The target is a CheW-like domain-containing protein from Neptuniibacter, possibly a single domain of it, and the binder is a 64-residue minibinder.

Target sequence: MEPQQVSAQLTSEPEIHTIRHGFMISSYPLMIMENVRAEIVKAPPICSIPSTPEWFAGFINHRGETAPVYDLDRYLQIVDEPKENQEWVLLIDNHPNTVGVLLRQPPNSIVDPVLQTEAVTGFPDVIQQAAGQVYEYASQQWLEVDHHRLFMALKKQF

Starting design: LPFDFNLKTVFQIAQQLFGDLMPEEEIQELKDEVLAEIGPDDEKALEIFVELIKKITKRLRENQ

Predicted starting complex, target first:
């Protein structure tokens, strides 16, 4: 018997964690699809475009690349005037398909969420039509969102 | 501004926004229409972009 390989491998395997990108839009806990690249940044200056919907925040330059930014809180008409709150942009996907979501709440790292089998209801229609799986994390259900479906639906409403 | 608005930039942006919803050839057709109407002028890049977005979104609604 090799003194440590069998026992230590079973008990000392590297801890592998699944980390997902969670974010809050108003009271709706959402997360990005698995294996989708995402990055959270402090909101840089956003160049707004005249005659576009108010829920289209505009464009940013991120590392020399242009990305559109969507304001889902405004799309859902849930924007209150929070005093002095910091904003972030959640950048999703790779260039040239990178898209941003404007956040008014701190982003969440979701560690080892538990897949749920039941469907959830009560999400806005634009989000529900892009829904993936539901996960439990920190005593809360997080709805996986397919960003391609979500932003396609928004772009059709320009 | 985080970048300069010129024709190259606004057309790149239009392609980024709508390239997954419309064939590149169809977007090019609409770009050509706007350029014929307004002229290829970098100083009018925002006006050209707004008109292009209107044409793209109209075409998308007609195809639905």

All structures and changes in binding described here are computed, and none is measured.

The binder has three helices. In its N-terminal loop, L1, P2 and F5 lie against target C47, with F5 also reaching target I49, while F3 covers target F59, I60 and T66. From helix 1, I13 meets target F59 and T66, Q16 hydrogen-bonds to the target backbone at T66 and P96, L17 nestles among target F56, F59 and P68, and F18 touches target F158. In the next loop, D20 forms a salt bridge with target K155, and L21 rests on the target helix bearing M152, K155 and K156. Helix 3 sets F49 against target I49 and F59, V50 against target S51, and I53, T57 and R61 around target F158.

Each variant is made from the incumbent, the best design so far, and compared with it.

## Variant 1: F18→V

Binder F18, in helix 1, leans on target F158. With valine there, the design underperforms in silico and the starting design stays. V18 makes no lasting target contact. It is short and branched at the β-carbon, a shape that helices accommodate poorly, so the cost may lie in the helix as well as the interface.

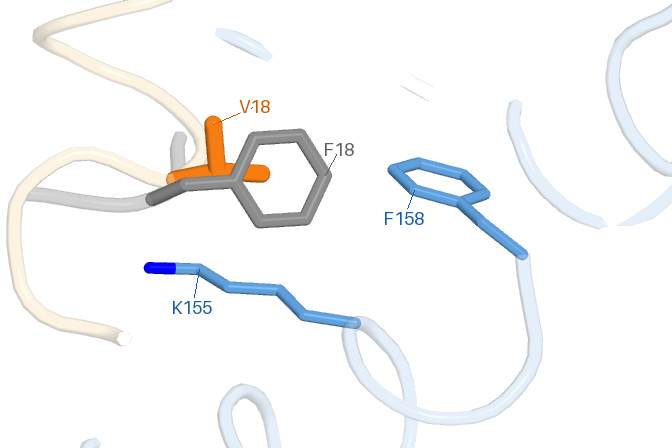
Close-up of F18→V with target K155 and F158, showing the old side chain in gray, the new one in orange and the target's residues in blue. Here and below, any dashes link polar atoms that lie close in one sampled model; the description keeps to bonds found in a majority of the models.

## Variant 2: F49→L

Binder F49, in helix 3, contacts target I49 and F59. The replacement brings a predicted gain and is carried forward. L49 keeps target I49 but leaves F59. Elsewhere, binder F3 gains contact with target C47, Q16 with T66 and D20 with M152, while binder L17 loses target P68 and I53 loses F158. A smaller hydrophobic side chain may let the binder settle more comfortably.

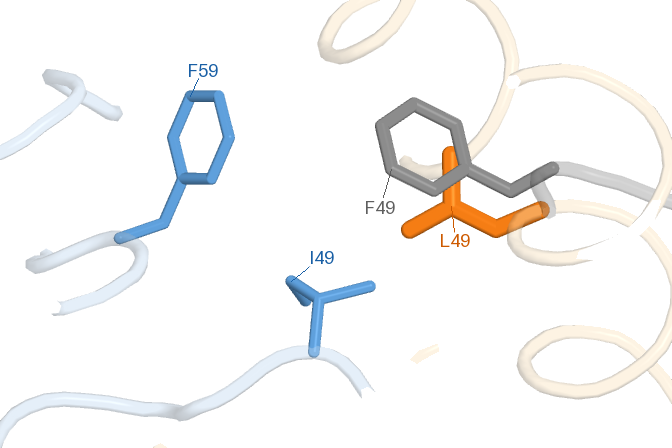
Close-up of binder F49→L with target I49 and F59.

## Variant 3: I13→M and L21→F

In the incumbent, I13 of helix 1 touches target F59, and loop residue L21 lies on target M152, K155 and K156. The pair is favored by the calculation, and both replacements enter the incumbent. M13 spans target F59 and T66, and F21 keeps the leucine's partners. Binder Q16 gains target P68, while L17 loses its backbone hydrogen bond to target K155. Flexible methionine may fit the strand surface better, and a ring may cover more of the methionine and lysine side chains, but their contributions cannot be separated here.

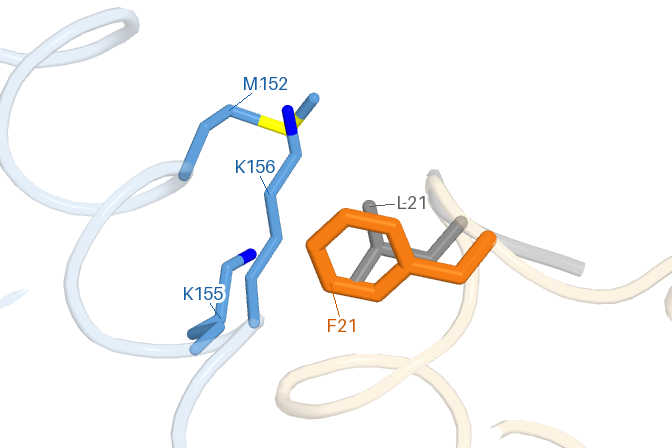
Close-up of L21→F with target M152, K155 and K156.

## Variant 4: T57→K

Binder T57, in helix 3, sits against target F158. The lysine variant ranks about level with the incumbent and is not kept. K57 holds that contact and adds a hydrogen bond to the F158 backbone, perhaps too exposed to water to be worth much.

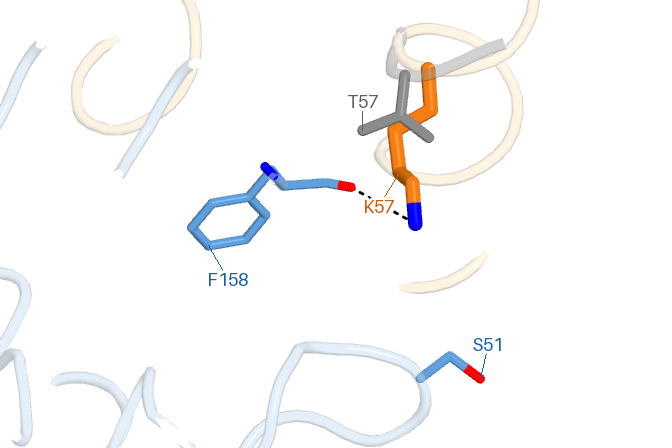
Close-up of T57→K with target S51 and F158.

## Variant 5: T9→I

Binder T9, in helix 1, only grazes target T66. The calculation shows essentially no change, so threonine stays. I9 is just as peripheral, and its added hydrophobic surface apparently finds little to cover.

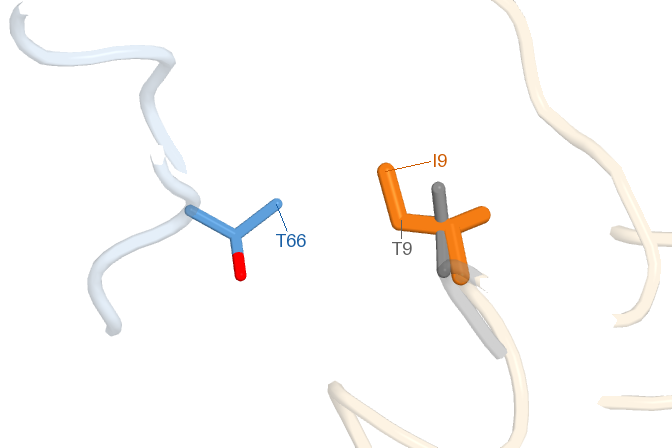
Close-up of T9→I with target T66.

## Variant 6: F18→A

This replacement removes the helix 1 ring that touches target F158. The variant scores on a par with the incumbent, which keeps F18. A18 has no stable target contact. Binder L17 trades target F158 for P68 and a backbone hydrogen bond to K155, and binder I53 picks up F158. The Q16 contact with target P68 and the D20 salt bridge disappear. The ring thus seems dispensable, and alanine's strong helix preference may explain why it fares differently from valine.

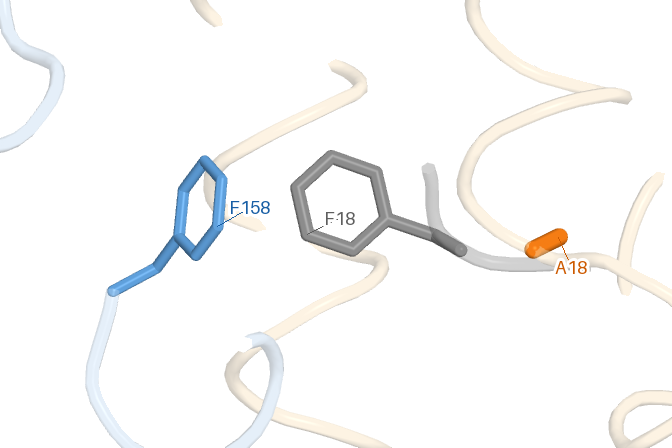
Close-up of F18→A with target F158.

## Variant 7: L35→I and T57→K

Binder L35, in helix 2, has no regular contact with the target, while T57 touches target F158. Together the replacements make no clear predicted difference, and neither is kept. I35 stays off the interface and K57 touches F158 without a hydrogen bond, so the target sees much the same surface.

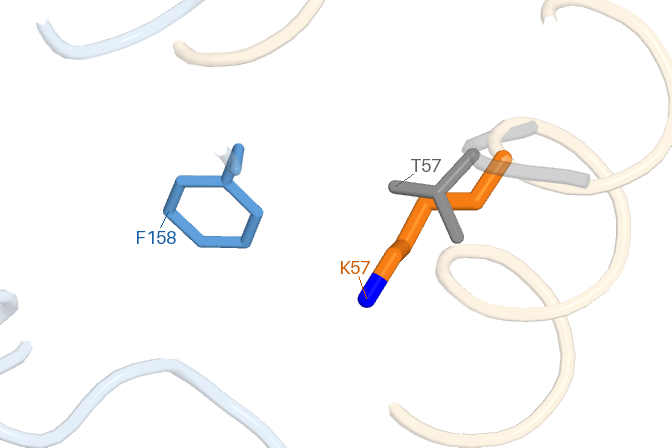
Close-up of T57→K with target F158.

## Variant 8: L1→P and T57→K

The binder's first residue now just brushes target C47, and T57 adjoins target F158. The result is a tie in silico, leaving the incumbent in place. P1 remains marginal, K57 touches F158 and hydrogen-bonds to its backbone, and binder F3 loses target T66. Stiffening the tip of the chain appears to offer little.

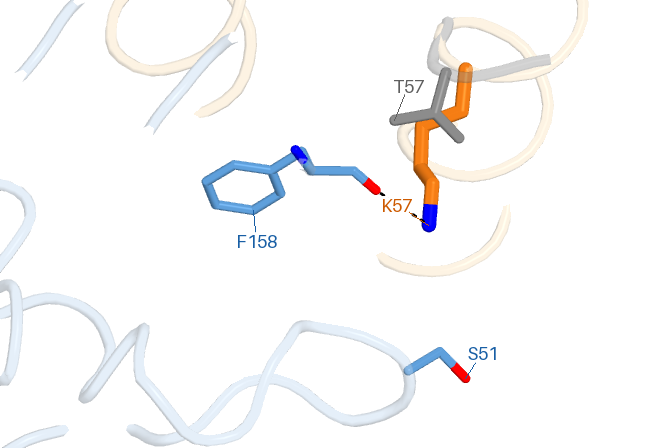
Close-up of T57→K with target S51 and F158.

## Variant 9: F18→V

Valine again replaces the ring beside target F158, now in a binder carrying M13, F21 and L49. The predicted loss is large, and F18 stays. V18 makes no persistent target contact, and binder Q16 loses target P68. Alanine gave up the same contacts without penalty, so they do not explain the drop. A β-branched residue disturbing this end of helix 1 is more plausible.

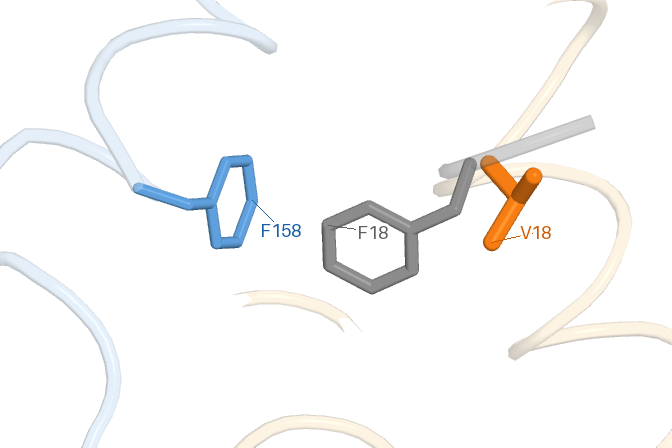
Close-up of F18→V with target F158.

## Variant 10: P2→I and F18→Y

Binder P2, in the N-terminal loop, lies on target P45 and C47, and F18 on target F158. This combination ranks worse and is dropped. I2 adds target I46 and Y18 retains F158, but binder Q16 loses target P68 and T57 loses F158. Either the loss of proline's rigidity or an awkwardly placed hydroxyl could be responsible.

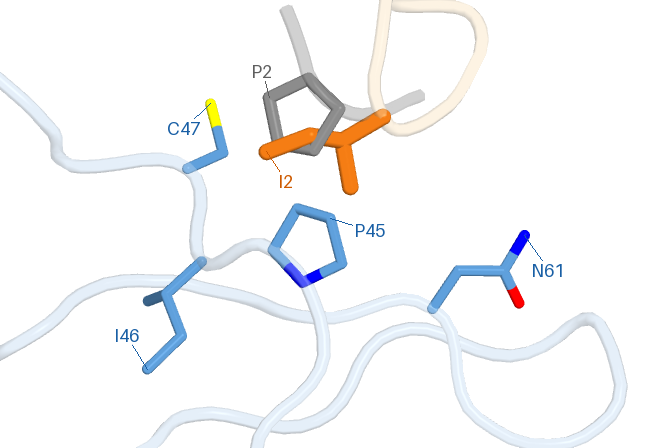
Close-up of P2→I with target P45, I46, C47 and N61.

## Variant 11: K8→E and T57→K

Binder K8, in helix 1, has no settled target partner, and T57 borders target F158. The calculation has no real preference, so the incumbent stands. E8 also stays clear of the target, which probably explains why reversing its charge is tolerated. K57 still touches F158, while binder Q16 gains target F59 and F3 loses T66.

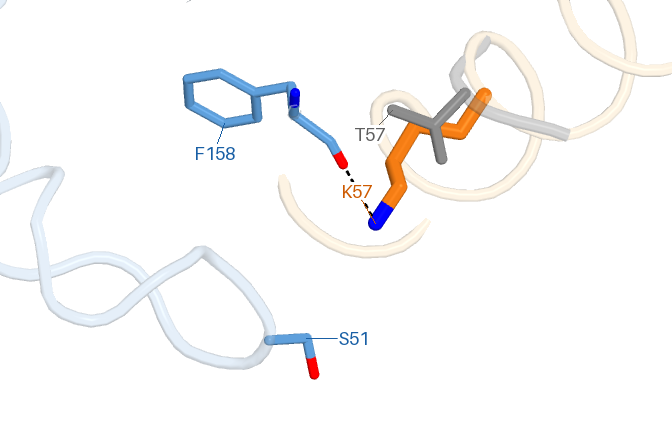
Close-up of T57→K with target S51 and F158.

## Variant 12: T9→V and F21→L

Binder T9 skims target T66, and F21 covers target M152, K155 and K156. Predicted binding holds roughly steady, and neither replacement is adopted. Both new residues keep those partners. Binder L17 regains its backbone hydrogen bond to target K155, while M13 loses target T66 and Q16 loses P68. Leucine seems adequate at position 21, hinting that M13 mattered more in variant 3, though no variant isolates it.

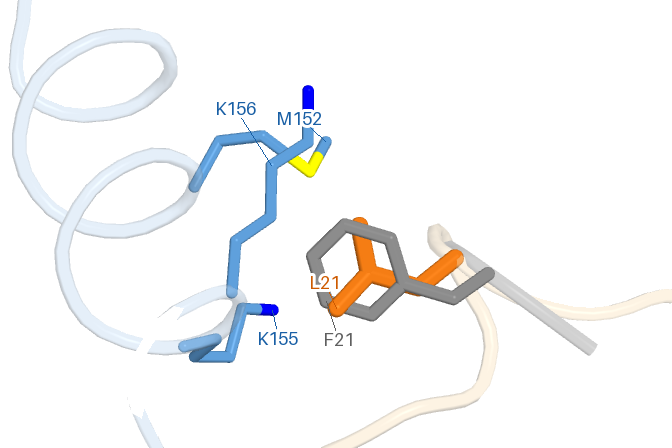
Close-up of F21→L with target M152, K155 and K156.

## Variant 13: Q12→N

Binder Q12, in helix 1, hydrogen-bonds to target T66. Shortening it leaves the ranking about unchanged, and glutamine is retained. N12 no longer holds any target contact, suggesting that this bond contributes little.

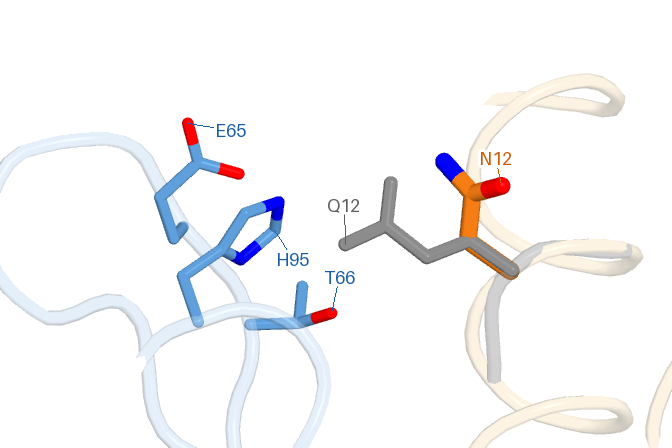
Close-up of Q12→N with target E65, T66 and H95.

## Variant 14: L17→F

Binder L17, in helix 1, sits among target F56, F59 and F158. Phenylalanine is strongly disfavored by the calculation and is discarded. F17 keeps F56 and F158, reaches target P68, Y70 and K155, and makes a backbone hydrogen bond to K155. However, it leaves F59, and binder Q16 loses target P68. Despite its wider reach, the ring is probably too bulky for the aromatic pocket that leucine fits.

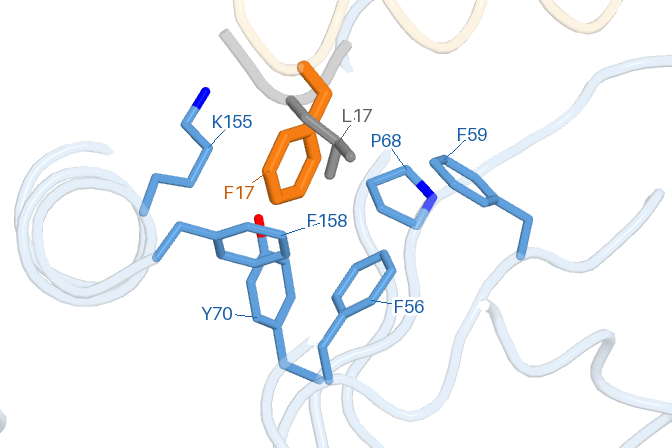
Close-up of L17→F with target F56, F59, P68, Y70, K155 and F158.

## Variant 15: F3→Y

Binder F3 stretches from the N-terminal loop across target C47, F59, I60, N61 and T66. Tyrosine performs comparably in silico and is not taken up. Yet Y3 retains only a glancing contact with N61. The contacts do not explain why so much can be lost at no apparent cost.

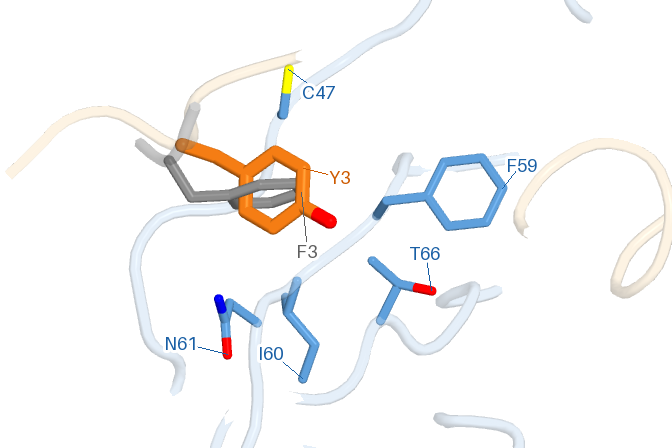
Close-up of F3→Y with target C47, F59, I60, N61 and T66.

## Variant 16: F21→Y and L49→A

Binder F21 rests on target M152, K155 and K156, and binder L49 on target I49. The variant scores below the incumbent and is set aside. Y21 keeps its partners and adds a hydrogen bond to the M152 backbone, whereas A49 falls out of contact. Binder M13 gains target I49 but loses T66, as F3 does, and Q16 loses target P68. A gap left by alanine is a plausible cause, although the tyrosine may share responsibility.

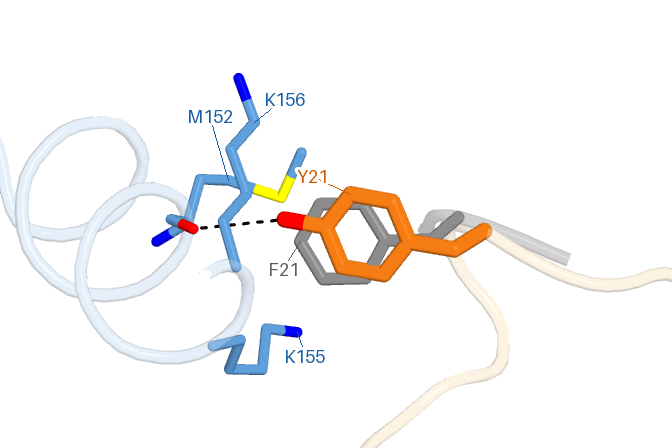
Close-up of F21→Y with target M152, K155 and K156.

## Variant 17: M13→F

Binder M13 lies across target F59 and T66. A ring here gives a predicted loss, so methionine stays. F13 touches the same residues, while binder Q16 loses target P68 and L17 recovers its backbone hydrogen bond to target K155. The broad, rigid side chain may shift how helix 1 sits on the strands.

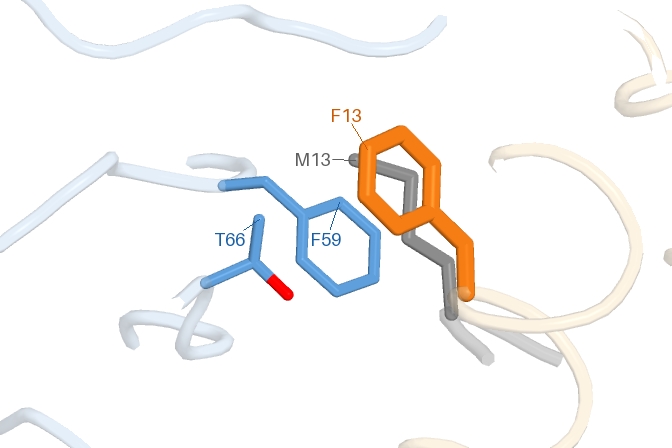
Close-up of M13→F with target F59 and T66.

## Variant 18: M13→E

Glutamate takes the place of the methionine over target F59 and T66. It underperforms in silico and is not kept. E13 reaches both residues, but binder Q16 loses a hydrogen bond to target T66 and binder L49 parts from target I49. Pressing a carboxylate against a phenyl ring probably sheds water without supplying a polar partner in return.

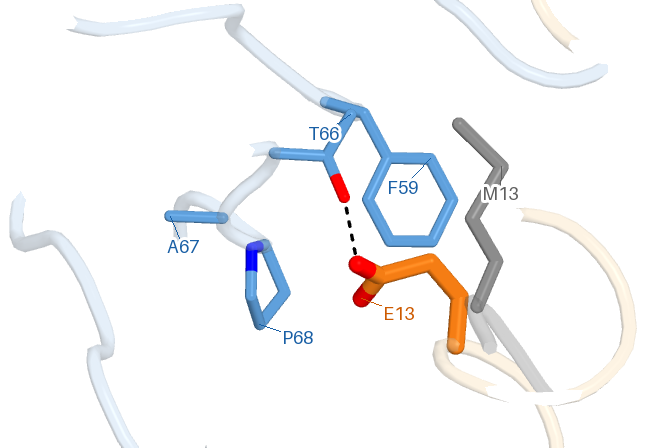
Close-up of M13→E with target F59, T66, A67 and P68.

## Variant 19: F5→I and L46→W

Binder F5, in the N-terminal loop, contacts target C47 and I49, while L46 in helix 3 lightly touches target I49 and P50. The calculation rates the pair about even with the incumbent, which stays. I5 withdraws from the target as W46 takes over C47 and I49. Binder K54 gains target S51, and binder L49 loses target I49. One aromatic side chain may be standing in for another from a different part of the binder.

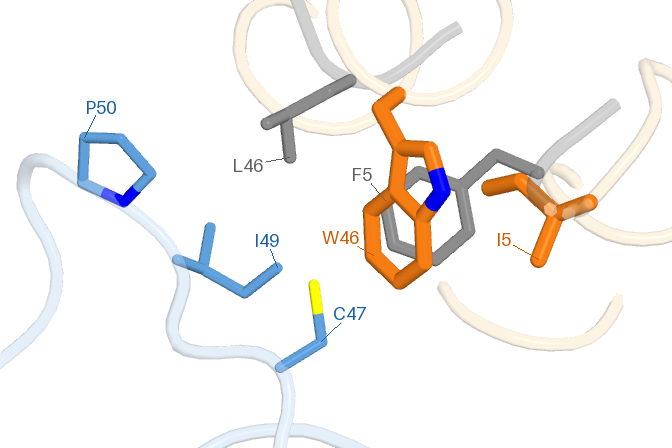
Close-up of L46→W and F5→I with target C47, I49 and P50.

## What the target wants

The best design overall comes from variant 3 and carries I13→M, L21→F and F49→L. It ranks far better than the start in silico, and its interface is predicted with confidence.

Final design: LPFDFNLKTVFQMAQQLFGDFMPEEEIQELKDEVLAEIGPDDEKALEILVELIKKITKRLRENQ

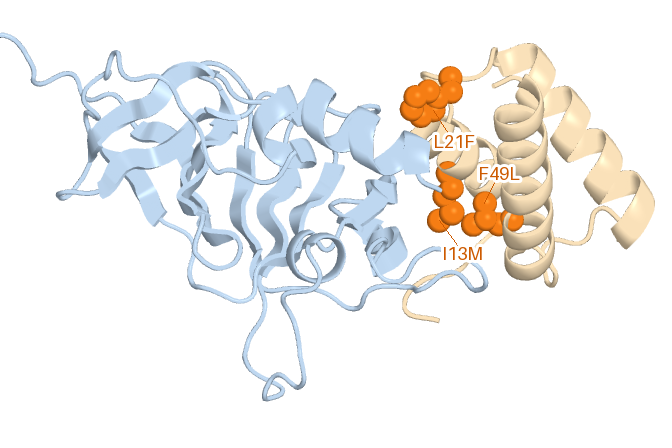
The whole final complex, with the target in pale blue, the binder in pale orange and the side chains that differ from the start as orange spheres.

The predictions favor a mainly hydrophobic interface with carefully sized side chains. At its center, they prefer leucine at binder position 17, among target F56, F59 and F158, and flexible methionine at 13, over target F59 and T66. At binder position 49, leucine against target I49 is preferred to phenylalanine. Position 21 accepts leucine or phenylalanine on target M152, K155 and K156, and target C47 and I49 can apparently be covered by an aromatic residue at binder position 5 or 46.

Around this center, the model retains hydrogen bonds from binder Q16 to target T66 and from R61 to the target F158 backbone, plus the salt bridge between binder D20 and target K155, though none of these binder residues is replaced to test it. The replacements tried at binder positions 1, 8, 9, 12, 35 and 57 make little predicted difference, and neither does tyrosine at 3.

The calculations argue against phenylalanine at 17, phenylalanine or glutamate at 13, and valine at 18, where phenylalanine and alanine both serve. They also disfavor the pairs I2 with Y18 and Y21 with A49. On this target, predicted binding appears to depend more on fit than on adding contacts or hydrogen bonds.